User: A loop tyrosine, with several lysines nearby, marks one face of our target, a DUF3887 domain-containing protein from Prevotellaceae.

The target sequence, possibly a single domain, is: MKKISIKDILKGVVAVIAAATLSSCGEKTQSEKVIKDFIETYSIHKDYSNINFSKIDSTFYLKQKDIAKMLENKAIKQIYNSNYKFPAYKDGDKLIFIKVDYVAADGKKHTQTFYLDKDIKTVVAVKEN

The starting minibinder is: MRDEAARRVERYFRRRYPDRTPEELFEYFKREAEEEGLDVSGMSFSDFLHFMDVQILLYPDFQ

How do we judge mutations to it?

Advisor: Each candidate is compared with its parent, the best design so far. Every verdict on binding, like every structure, is computed rather than measured. The starting binder has no reliable placement on the target.

User: We are deciding which designs to keep, so should the candidate with Y59Q and D61M bind worse than the start?

Advisor: Yes, it is predicted to bind worse. Both binder positions are in a loop, but neither design docks convincingly, so contacts cannot say why. The start remains the parent.

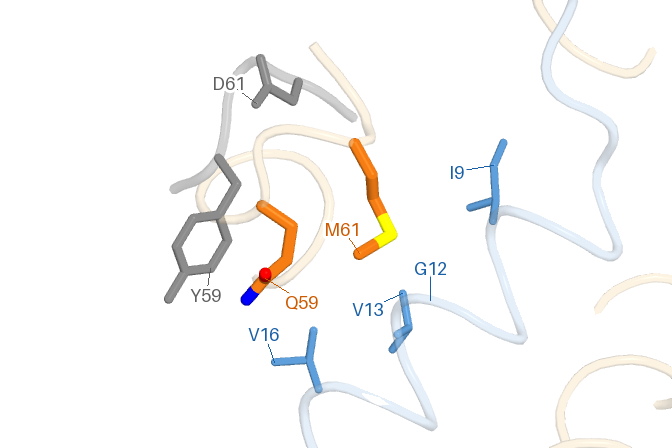
Y59Q and D61M are overlaid near target I9, G12, V13 and V16, with old side chains gray, new ones orange and target residues blue. Only one of the repeated predictions is pictured each time, with dashes for its possible hydrogen bonds; only those that persist from model to model count as bonds in the text.

User: Good or bad for binding: M43H with F51W?

Advisor: Bad, by prediction. A binder loop gains a polar ring and helix 3 a larger aromatic, but the pose stays unresolved. Neither is kept.

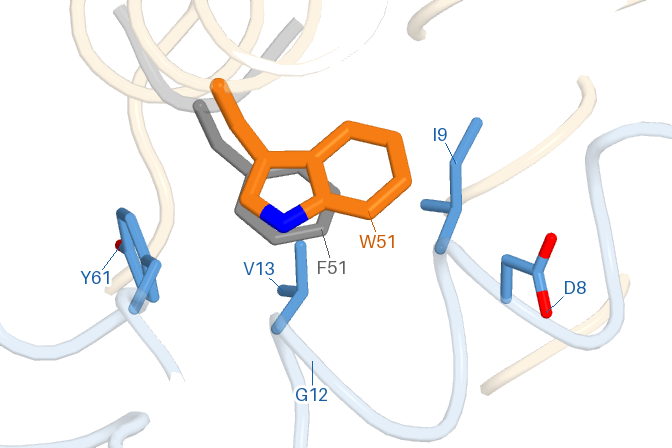
F51W appears with target D8, I9, G12, V13 and Y61.

User: Do H50Q and F62Y strengthen or weaken the complex?

Advisor: They are expected to weaken it. Helix 3 loses a histidine ring and the binder's tail gains a hydroxyl, with no trustworthy contacts to interpret. The parent stays.

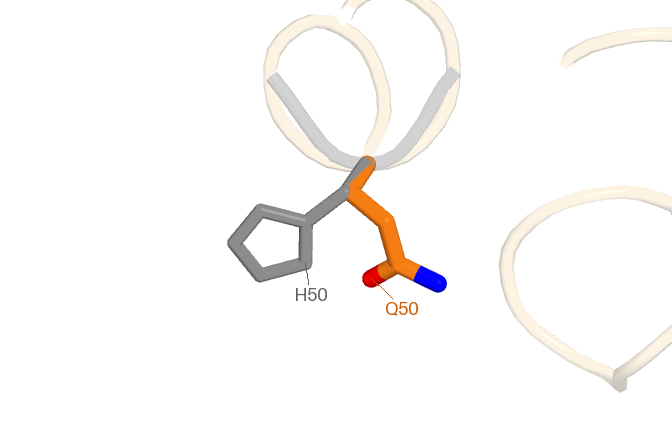
H50Q is shown with no target residue close enough to draw.

User: Should the candidate with R20I and Q55M bind worse than the parent?

Advisor: Yes, the prediction is worse. Hydrophobic side chains replace polar ones in a loop and helix 3, yet the placement remains uncertain. Both are dropped.

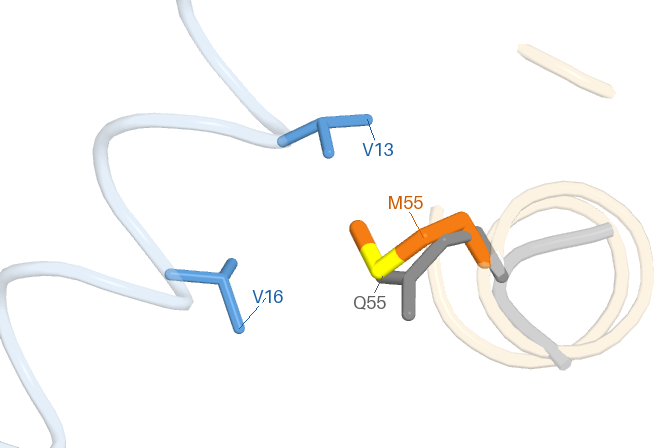
Q55M is drawn with target V13 and V16.

User: Is A33M with D39W good or bad for binding?

Advisor: Neither, as predicted binding is about the same. Extra hydrophobic bulk on helix 2 and the following loop yields no dependable pose, so the start is still the parent.

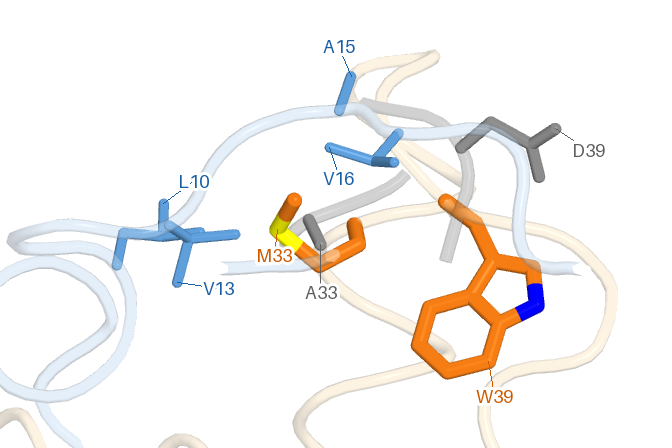
A33M and D39W appear with target L10, V13, A15 and V16.

User: Do R2D and L49I strengthen or weaken the complex?

Advisor: They strengthen it in the prediction, and a credible pose emerges. Near the binder's N-terminus, D2 rests against target K99 and forms a salt bridge, whereas arginine would share the lysine's charge. I49, on helix 3, makes no consistent contact. Charge pairing is a plausible explanation, though the mutations are not tested separately. Both carry forward.

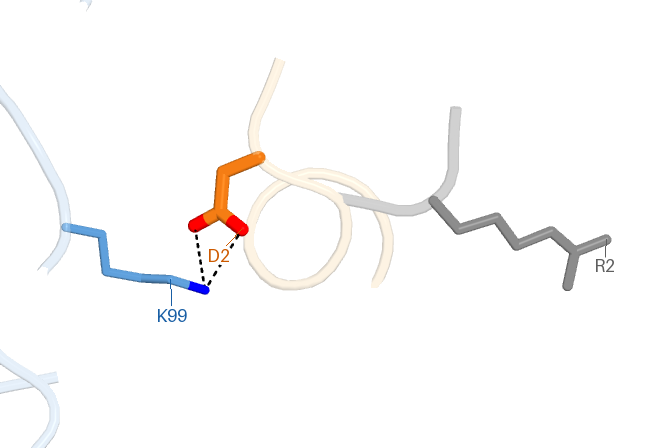
R2D is shown with target K99.

User: Should adding F51W and Y59K make binding worse than in this parent?

Advisor: Yes, modelled binding is worse. In the parent, F51 on helix 3 lies against target I9, G12 and V13, while loop residue Y59 hydrogen-bonds to target D66 and leans on K69. The candidate loses its defined pose and is dropped. Tryptophan may fit poorly, or lysine may fail to replace tyrosine's ring and hydroxyl.

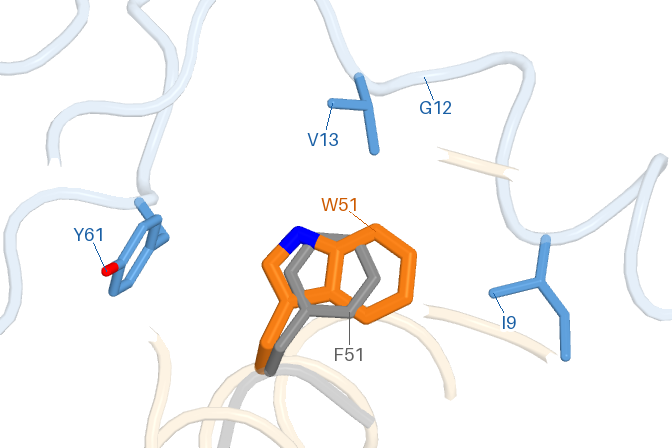
F51W is drawn with target I9, G12, V13 and Y61.

User: Good or bad for binding: D47V with Q63L?

Advisor: Bad, as computed. Binder D47, on helix 3, sits against target Y61, the loop tyrosine, while binder Q63 at the C-terminus has no regular partner. The pose becomes uncertain, perhaps because branched valine disturbs the fit against that tyrosine. The parent stays.

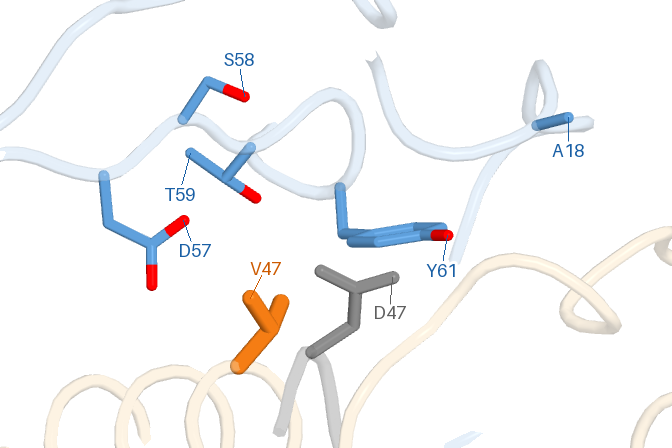
D47V appears with target A18, D57, S58, T59 and Y61.

User: Do H50M and Q55Y strengthen or weaken the complex?

Advisor: They are predicted to weaken it greatly. On helix 3, binder H50 nestles among target T59, L62, F97 and Y115 and hydrogen-bonds to Y115, while binder Q55 only grazes target D66. The candidate has no reliable pose and is discarded. Methionine probably cannot reproduce histidine's flat shape and hydrogen bond, although the bulky tyrosine may also contribute.

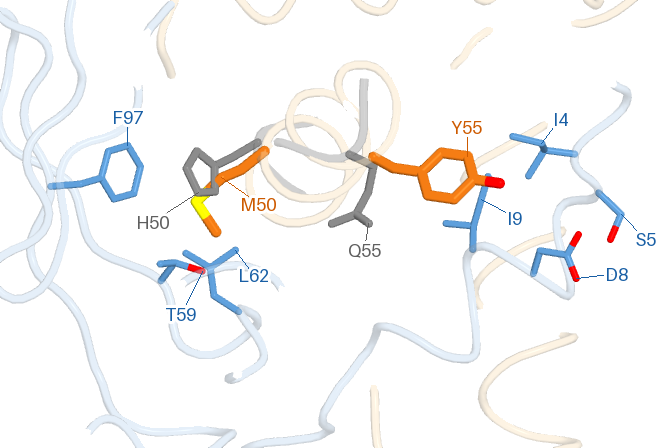
H50M and Q55Y are laid onto the parent's pose, with target residues including T59, L62 and F97.

User: Should the candidate with D3E and E32K bind worse than the parent?

Advisor: No, it is predicted to bind better, and becomes the parent. Position 3, on helix 1, has no lasting contact either way. On helix 2, E32 touches target K7 and L10, whereas K32 has no stable partner. The pose shifts, so binder R16 leaves target K3 and I4, and binder Y17 loses its hydrogen bond to the I4 backbone. These losses do not explain the gain.

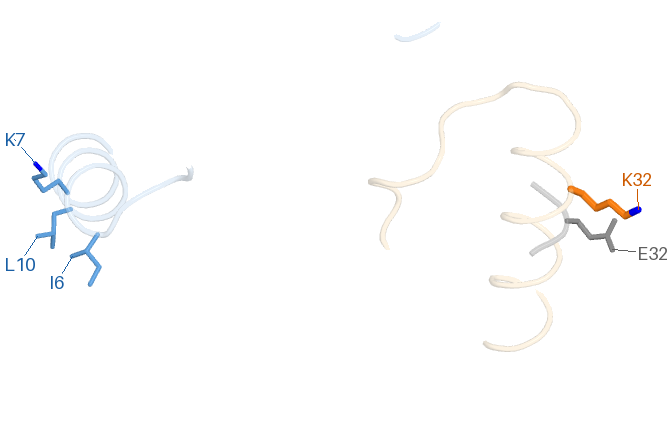
E32K is shown with target I6, K7 and L10.

User: Is L38F with V54Y good or bad for binding?

Advisor: Very bad, by prediction. The parent's loop residue L38 meets target K63, and its V54 on helix 3 meets target L62. Aromatic replacements leave no convincing pose, possibly because tyrosine overfills the space that valine occupies, though either mutation could be responsible. Neither is kept.

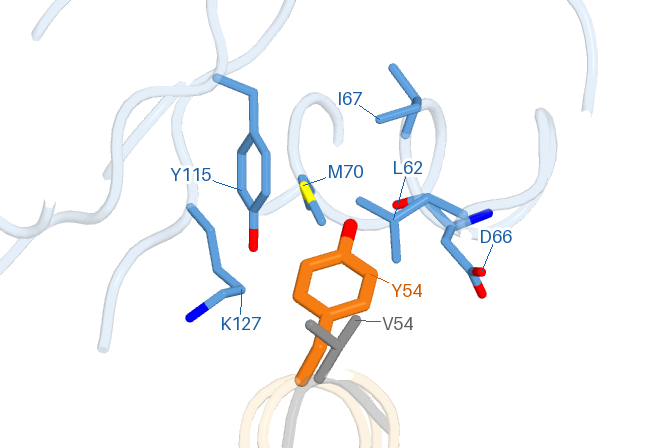
V54Y is laid onto the parent's pose among target L62, D66, I67, M70, Y115 and K127.

User: Do L38M and L57I strengthen or weaken the complex?

Advisor: They strengthen the modelled complex. In a shifted pose, binder M38 retains target K63 and also reaches target Y61, perhaps through its longer, flexible chain. On helix 3, L57 only brushes target K127 and N129, whereas I57 settles against K127. Either could help, and both carry forward.

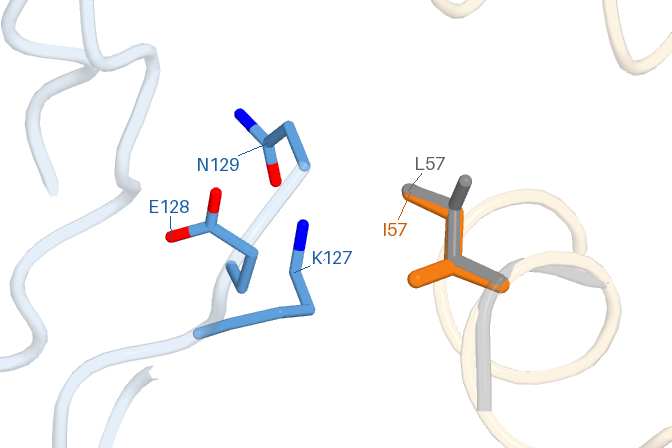
L57I appears with target K127, E128 and N129.

User: Should the candidate with E34A and S46R bind worse than the parent?

Advisor: No, predicted binding is about the same. Position 34, on helix 2, has no persistent contact before or after. On helix 3, R46 gains a salt bridge to target D57 where serine has no partner, and the pose shifts. A new salt bridge is evidently no guarantee of improvement. The parent stays.

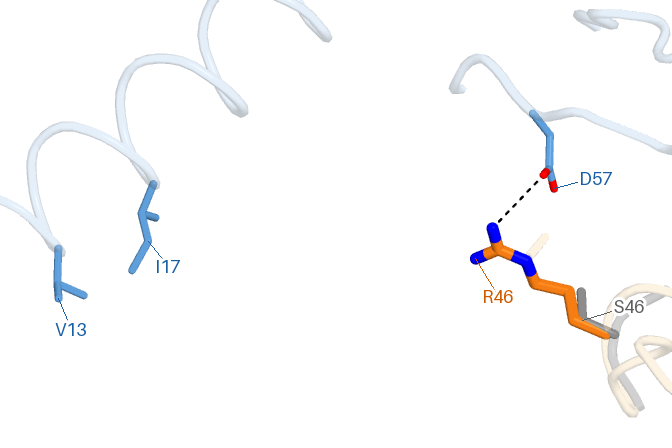
S46R is drawn with target V13, I17 and D57.

User: Good or bad for binding: M38P with Y59M?

Advisor: Very bad, in the prediction. These loop mutations remove the methionine touching target Y61 and K63, and the tyrosine engaging target D66 and K69. No dependable pose remains, and both are dropped. Proline may distort its loop, and methionine lacks a hydroxyl to offer D66.

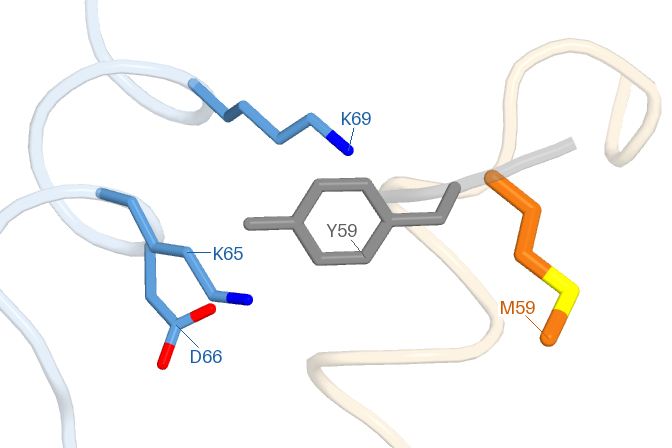
Y59M is shown with target K65, D66 and K69.

User: Do M1Q and M38L strengthen or weaken the complex?

Advisor: They are expected to weaken it. As the pose shifts, the binder's first residue trades a faint touch on target I17 for contact with target K55. Restored L38 loses target Y61 and only skims K63, suggesting that leucine suits this spot less well, though M1Q clouds the comparison. The parent stays.

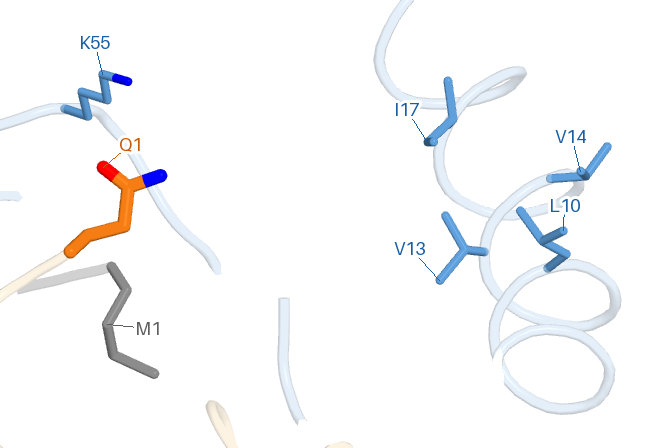
M1Q appears with target L10, V13, V14, I17 and K55.

User: Should the candidate with M38E and F51Y bind worse than the parent?

Advisor: No, it is predicted to bind better. Binder E38 exchanges methionine's packing against target Y61 and K63 for a salt bridge to K63. Binder F51 rests on target Y61, but Y51 only grazes Y61 and D66 in the shifted pose. Charge pairing may outweigh the lost packing, although neither mutation is isolated. Both carry forward.

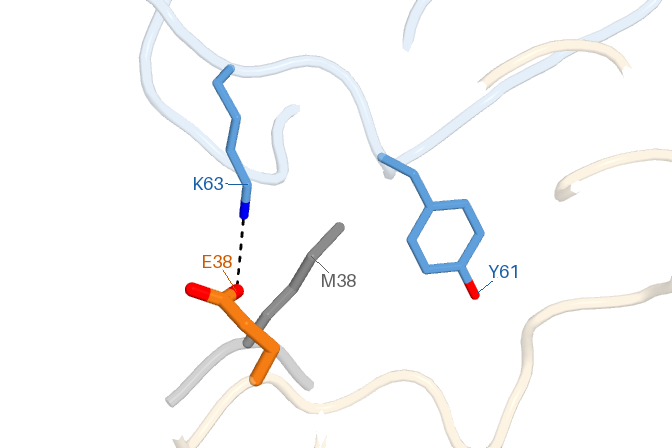
M38E is drawn with target Y61 and K63.

User: Is Q55D with L58D good or bad for binding?

Advisor: Very bad, as computed, so the parent stays. On helix 3, L58 fits against target D66, K69, M70 and K127, while D58 holds none of them. Binder D55 gains salt bridges to target K65 and K69, but puts negative charge near D66, which glutamine merely brushes.

The pose also shifts. Binder Y51 gains packing against target Y61 and L62, but binder I57 loses K127, binder Y59 loses D66 and K69, and binder R8 approaches the like-charged K127. Losing the hydrophobic leucine plausibly costs more than the salt bridges return.

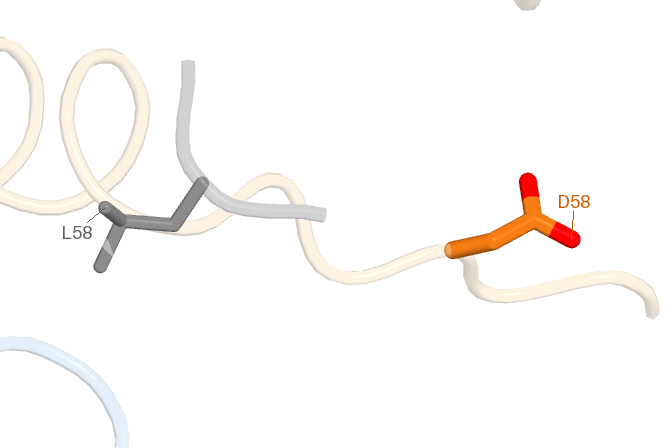
L58D is shown with no target residue close enough to draw.

User: Which design is best overall, and what does this target want?

Advisor: The best carries R2D, D3E, E32K, L38E, L49I, F51Y and L57I. It has a confidently modelled interface and is predicted to bind far better than the start.

Its sequence is: MDEEAARRVERYFRRRYPDRTPEELFEYFKRKAEEEGEDVSGMSFSDFIHYMDVQIILYPDFQ

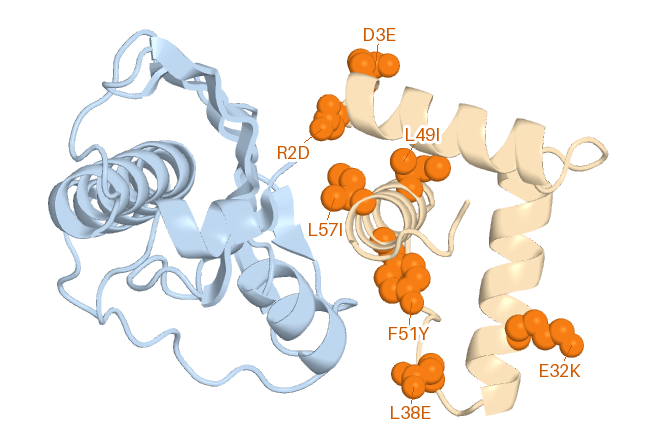
The final complex shows the target in pale blue and the binder in pale orange, with side chains that differ from the start as orange spheres.

The predictions favor an interface built on binder helix 3. H50 supplies a polar ring that fits among target T59, L62, F97 and Y115 and hydrogen-bonds to Y115. Aliphatic side chains follow, with binder V54 against target L62, I57 against target K127, and L58 against target D66, K69, M70 and K127. Binder Y59 adds a hydrogen bond to D66 and packing against K69. Target Y61 is held by packing from binder M43 and D47 and by backbone hydrogen bonds from binder G42 and M43.

Around this center, the predictions favor acids facing lysines: binder D2 and E4 at target K99, and binder E38 at target K63. They disfavor replacing binder H50 or Y59, a bulky ring at 54, tryptophan at 51, valine at 47, proline or phenylalanine at 38, and aspartates at 55 and 58. Each warning comes from paired mutations, so the blame on any single one remains an inference.